# Design review of a minibinder against an exonuclease domain-containing protein

Target sequence: VLGSRRLVVAIDCEMVGTGPKGHRSELARCSILNYHGDVVYDKYILPVHPVMDYRTRWSGIRKRDLKRATPFLEARGEILDVLRGKVVIGHALCNDFLALGFVPPGGLIRDTSSRLFKEMCGFHNRRLVSLKSLSLNLLNRRIQDGKGGHCSVEDAQATLDLYKLVEEQWEQIMASRSKDGLPF

Starting binder sequence: GLNFDFEIEPLLDLYEDAKEQLDDFMDDVGDDLDDDEDEMFEEQRDAFRRFIEIFRDRGAREPLSPREQRALEDARAYLARGEAPHARLRQ

Predicted structure:
């Protein structure tokens, strides 16, 4: 058994729309779970620019949630502290990292939206696949079912559980790539 | 602008992996997207807009690598097709 205290976290973010027509995505909630599924970070985050579209049907975020939210630069510092030196698990992590303005080293990234993950799970479909679909098909778990939008804690738990399905194989591949100096 | 003091290659790896899968998705999708698919598509468009901003700012400070430039051009071409690809299919 791999150690129970692995340096592993699962992250999920929710975004709101800022800027002209609400087309910019800015971070408004971030949840981080440890390997055991304990919530180690969960905050609403105040975007730098005025919110133009809360995107509530997807984000689950309402104006009242941001009333006492942590300002983005402060939250970013806290989030990066939690992520530092850890394997980061998530779904479609490019979006999260773009919103944070940060990307970890490639050897520390585990993206359940990746082609590699799908190959390890026996998915031959090459198309982009949602977290909701993966959770239903691989975990027999329905997520994002409420009318109130997504919950980042629920979503991060789902990505953590997906990772655990192929954890040993995934870590073996990443260790092999690091040893050989190959791209991750 | 945004200043990234990290290795950019992992971000490009994630971006290119997602872009390839998005292209395959668009080849398979019909006229109507369910709510889950619609959201997934809109999230990707938002990521392209953010990606373009970041690499435009980087390019203003120093020349982009050929890989970075190609990724930027791809994102711009995708967004220049207007709204969502499914919206074009309805026409």

All structures and binding outcomes here are computational predictions, not measurements.

## Y15I/F25L/R50Q

Computationally, the candidate carrying Y15I/F25L/R50Q binds comparably to the starting design, which remains the parent. In helix 1, I15 engages target C94 more than the tyrosine does, and L25 still meets target R127. In helix 2, Q50 loses arginine's hydrogen bond to the target L98 backbone but lies against target S25 and L98. These small changes may offset one another.

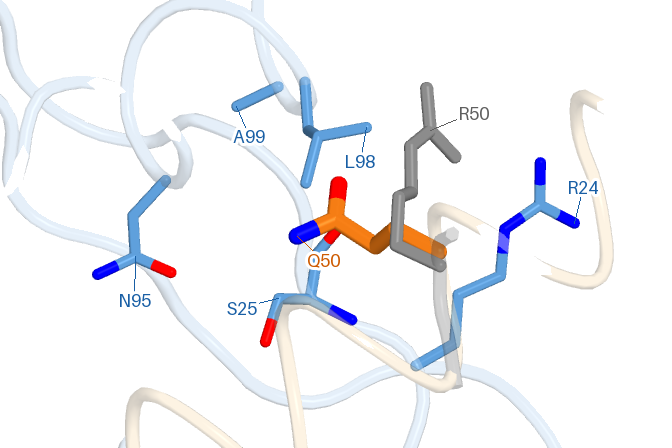
R50Q near target S25 and L98, with the old side chain gray, the new one orange and target residues blue. These views use one predicted model apiece and draw its polar contacts as dashes; the text follows the consensus of the predictions, so the two can differ.

## L14P/E39R/M40W

With L14P/E39R/M40W, predicted binding comes out far weaker, so the parent stays. L14 in helix 1 nestles among target L93, C94, F97, I109 and D111, whereas proline reaches only C94 and may distort the helix. In helix 2, R39 loses a hydrogen bond to target H150, and W40 leaves target L128 and S130. The pose also shifts. Proline is a plausible culprit, but its effect is not isolated.

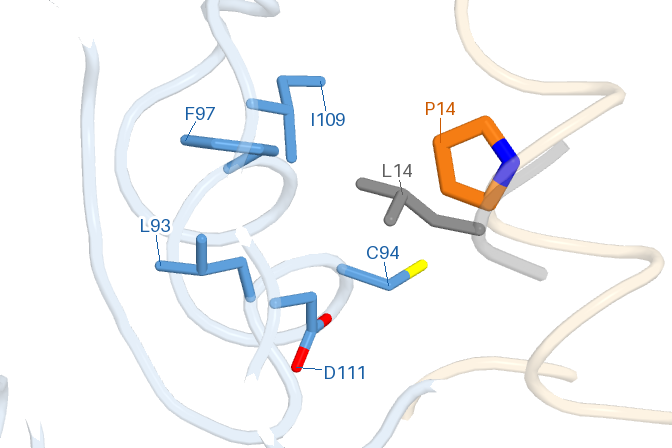
L14P beside target L93, C94, F97, I109 and D111.

## P10N

Per the model, P10N probably enhances recognition of the target, and this candidate becomes the parent. The helix 1 proline rests against target P105 and G106. Asparagine instead meets target V103 and P104 and hydrogen-bonds to the V103 backbone, which proline cannot do.

The binder also repositions: F4 gains target F72 and R76, L14 trades target L93 and I109 for L98, and L11 leaves target L98. Both the hydrogen bond and the new seating may contribute.

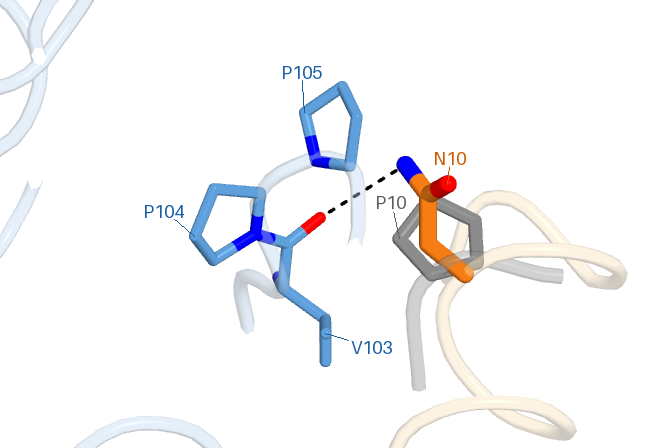
P10N near target V103, P104 and P105, with the old binder laid onto the new pose.

## F48L

My read on F48L is probably no real difference in predicted affinity, and it is not kept. Neither side chain at this helix 2 position touches the target steadily. Binder D46 loses its hydrogen bond to target S25, apparently at little cost.

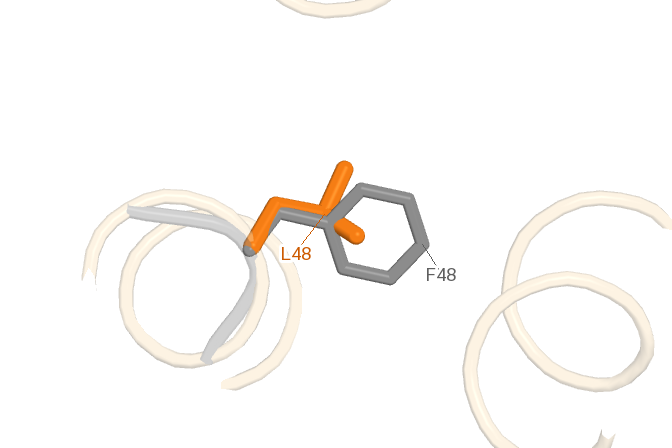
F48L, with no target residue close enough to draw.

## D17S

The D17S candidate is computed to bind much like the parent, which stays. In the starting pose, D17 in helix 1 forms a salt bridge with target R115, but after P10N it only grazes target F184. Serine has no steady contact, and there seems little left to lose.

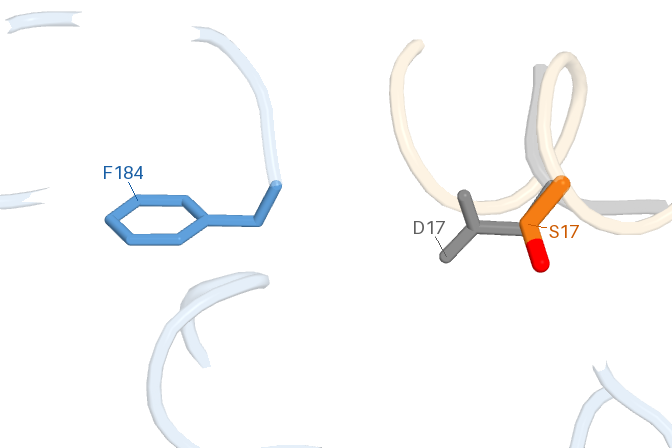
D17S near target F184.

## F4S/F6I/F51W

With F4S/F6I/F51W, modelled binding is far weaker than the parent's, and the candidate is dropped. In the binder's N-terminal loop, S4 loses phenylalanine's contacts with target F72, R76 and G101. I6 keeps target G101 and V103 but loses L98 and F102. W51 in helix 2 still meets target C94 and L98. Losing the loop's broad aromatic surfaces is the likelier cause, though tryptophan's bulk could contribute.

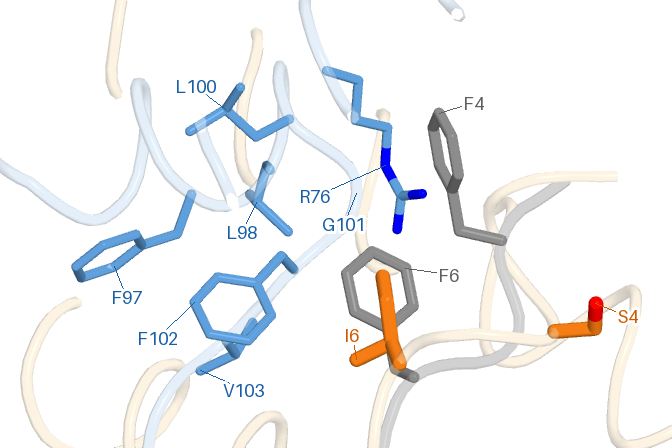
F4S/F6I near target R76, L98, G101, F102 and V103.

## D34P/A47D/F51M

The model suggests that D34P/A47D/F51M impairs recognition, so the parent stands. Loop residue P34 gives up only a glancing contact with target R127. In helix 2, D47 presses against target C94, N95 and L98 and hydrogen-bonds to the N95 backbone, while M51 keeps target L98 but loses C94. Placing a charge against this largely nonpolar patch, or removing the ring, may outweigh the added bond.

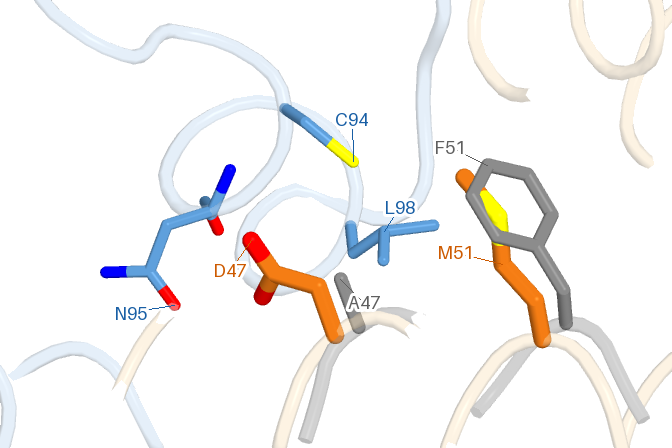
A47D/F51M beside target C94, N95 and L98.

## D32N/A47L/F51L

I read D32N/A47L/F51L as a large loss in predicted affinity, and it is set aside. Loop residue N32 retains its backbone hydrogen bond to target R127. L47 fits against target C94 and L98, which alanine hardly reaches, while L51 loses target C94. Added bulk at binder position 47 apparently cannot replace the F51 ring and may crowd the site, since binder L14 also loses target L98.

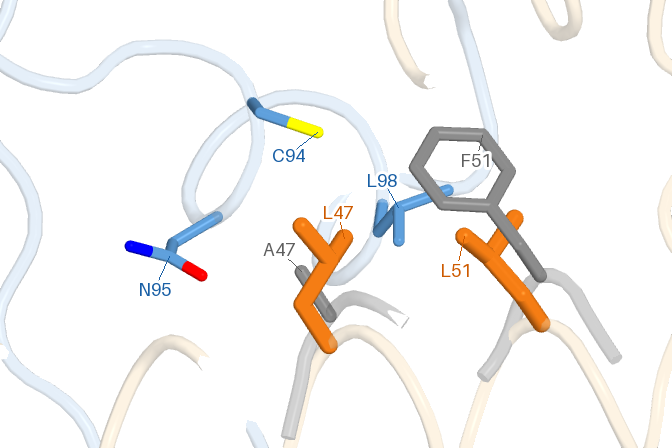
A47L/F51L beside target C94, N95 and L98.

## A60R

Computationally, the A60R candidate binds on a par with the parent and is not carried forward. Neither residue at this helix 2 position has a steady target contact, so the added charge presumably finds no partner there.

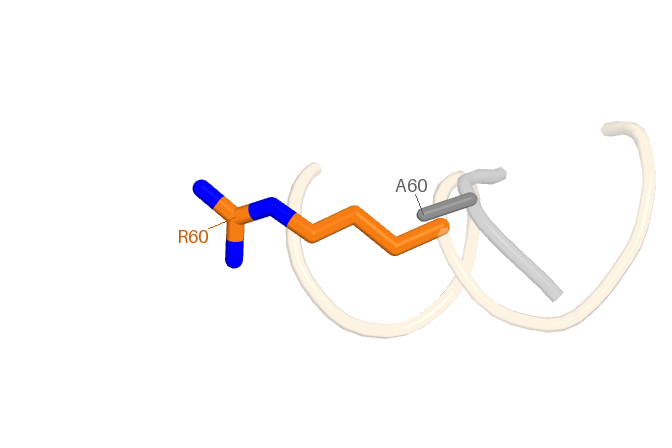
A60R, with no target residue within drawing range.

## Q21S

With Q21S, predicted binding comes out about equal, leaving the parent in place. Q21 in helix 1 hydrogen-bonds to target D111 and S113, whereas the shorter serine only brushes S113. Those bonds may be worth little more than the bonds to water they replace.

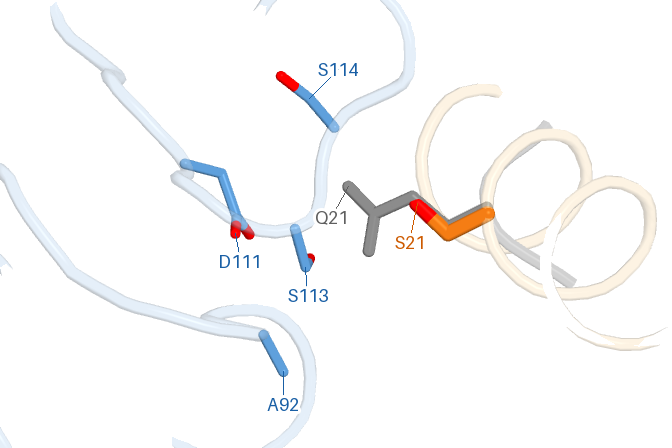
Q21S near target A92, D111, S113 and S114.

## Q21I

Per the model, Q21I probably leaves recognition intact, and the parent is unchanged. Isoleucine touches target S113 but cannot form glutamine's side-chain hydrogen bonds. As with serine, this suggests they are dispensable.

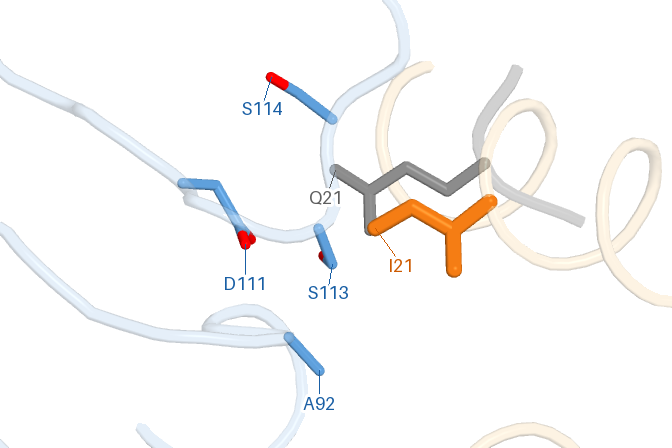
Q21I near target A92, D111, S113 and S114.

## G30Y/L33D/F51T

My read on G30Y/L33D/F51T is a large drop in expected affinity, so the parent stays. The loop substitutions remove only marginal contacts with target R127, though they could alter the loop's shape. The small, polar T51 loses target C94 and scarcely reaches L98. This again implicates the F51 ring without isolating it.

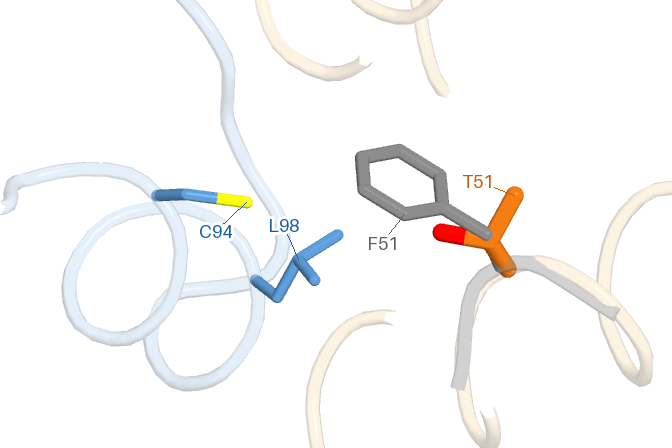
F51T beside target C94 and L98.

## M40Q

The M40Q candidate is computed to bind comparably to the parent and is not adopted. Methionine in helix 2 leans on target V129 and S130, while glutamine hydrogen-bonds to target H91 and the V129 backbone. Polar bonding seems to compensate for the lost packing.

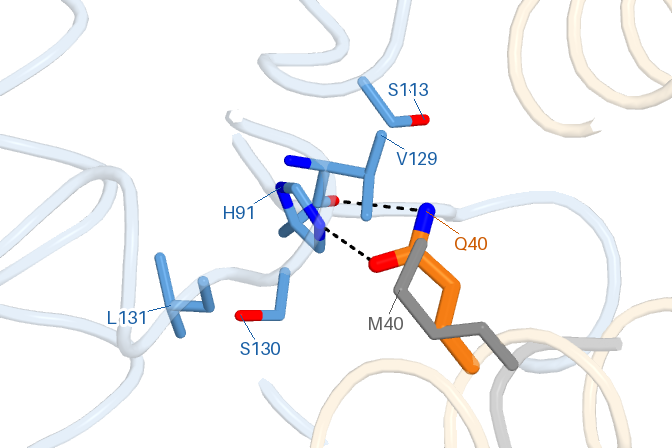
M40Q near target H91, V129 and S130.

## F25V/D36E/A47I

With F25V/D36E/A47I, modelled binding comes out weaker, and the parent is retained. V25 contacts target L128 in place of V129, E36 hydrogen-bonds to target S130, and I47 sits against target C94 and N95. These contacts do not clearly explain the loss, although the β-branched valine and isoleucine may suit their helices poorly.

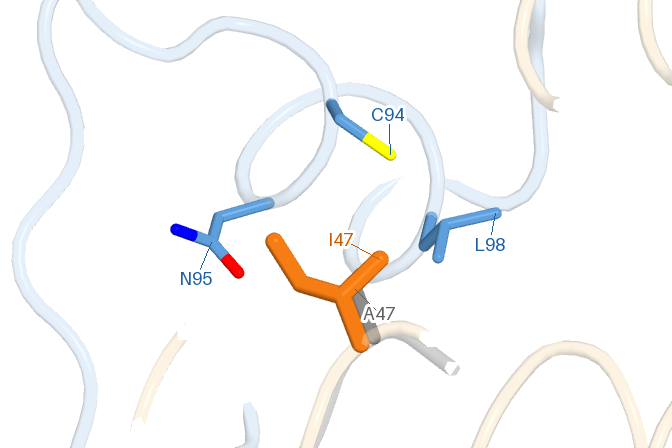
A47I beside target C94, N95 and L98.

## Q21R/E37D/D46R

According to the model, Q21R/E37D/D46R probably preserves recognition, and the parent stays. R21 reaches target S113 and L128, and in helix 2 the shorter D37 keeps the salt bridge to target R127. R46 exchanges a hydrogen bond with target S25 for contact with target R55, where packing may offset repulsion between like charges.

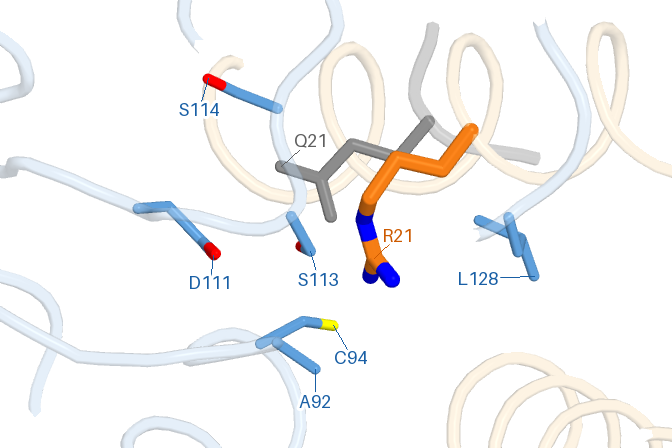
Q21R near target D111, S113 and L128.

## E42D/D46R/P85L

I read E42D/D46R/P85L as a probable gain in predicted affinity, and it becomes the parent. Binder positions 42 in helix 2 and 85 in helix 3 have no steady target contact before or after, and R46 again lies against target R55. Elsewhere, binder D35 gains contact with target R57, and binder E39 hydrogen-bonds to target W58.

The substituted residues' own contacts do not explain the gain. Helix 2 may settle differently, or removing proline may steady helix 3. D46R also appears in the preceding neutral candidate, and no substitution can be credited alone.

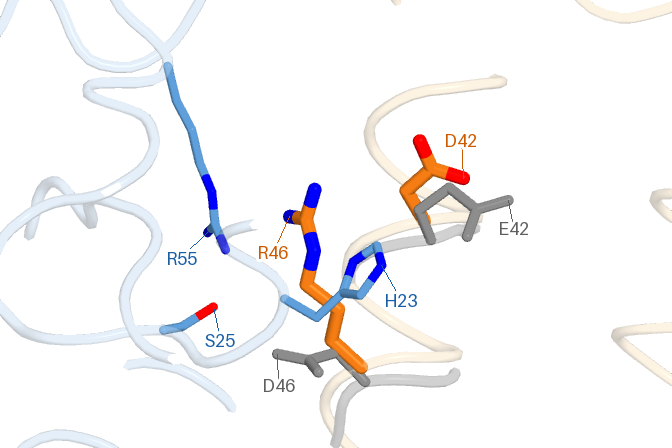
E42D/D46R near target H23, S25 and R55.

## P10N/E42D/D46R/P85L

The best design overall carries P10N/E42D/D46R/P85L. It is predicted to bind far better than the starting design, with a confidently modelled interface.

Final binder sequence: GLNFDFEIENLLDLYEDAKEQLDDFMDDVGDDLDDDEDEMFDEQRRAFRRFIEIFRDRGAREPLSPREQRALEDARAYLARGEALHARLRQ

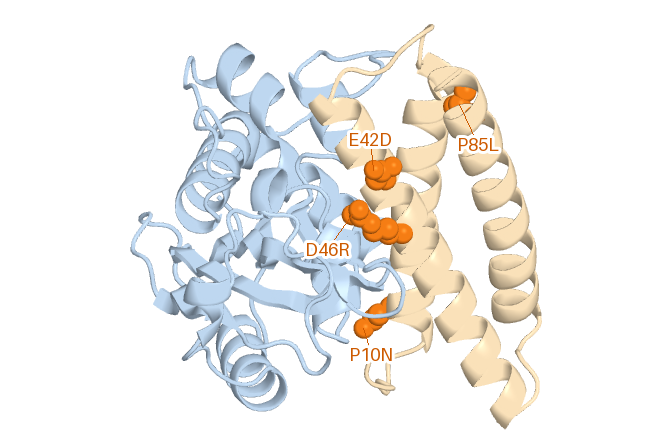
The final complex, with the target pale blue, the binder pale orange and side chains that differ from the start as orange spheres.

## What the predictions favor for this target

The predictions favor hydrophobic coverage of the target surface from C94 to V103, extending to F72. On the binder, that means aromatic rings at positions 4, 6 and 51 and leucine at 14, although this evidence comes from combined substitutions. The only isolated gain is asparagine at position 10, which bonds to the target V103 backbone.

Around this core, the best design pairs acidic side chains with target arginines: binder E20 and D24 with R115, binder D35 with R57, binder E37 with R127, and binder E53 with R24. Binder D42, R46 and L85 are favored as a set. Binder positions 17, 21, 40, 48 and 60 tolerate the single substitutions tried.

The predictions argue against proline at binder position 14, stripping the rings from the N-terminal loop, and shrinking F51. Alanine remains the safer choice at position 47, since every candidate with a larger residue there is predicted to bind more weakly despite making new contacts.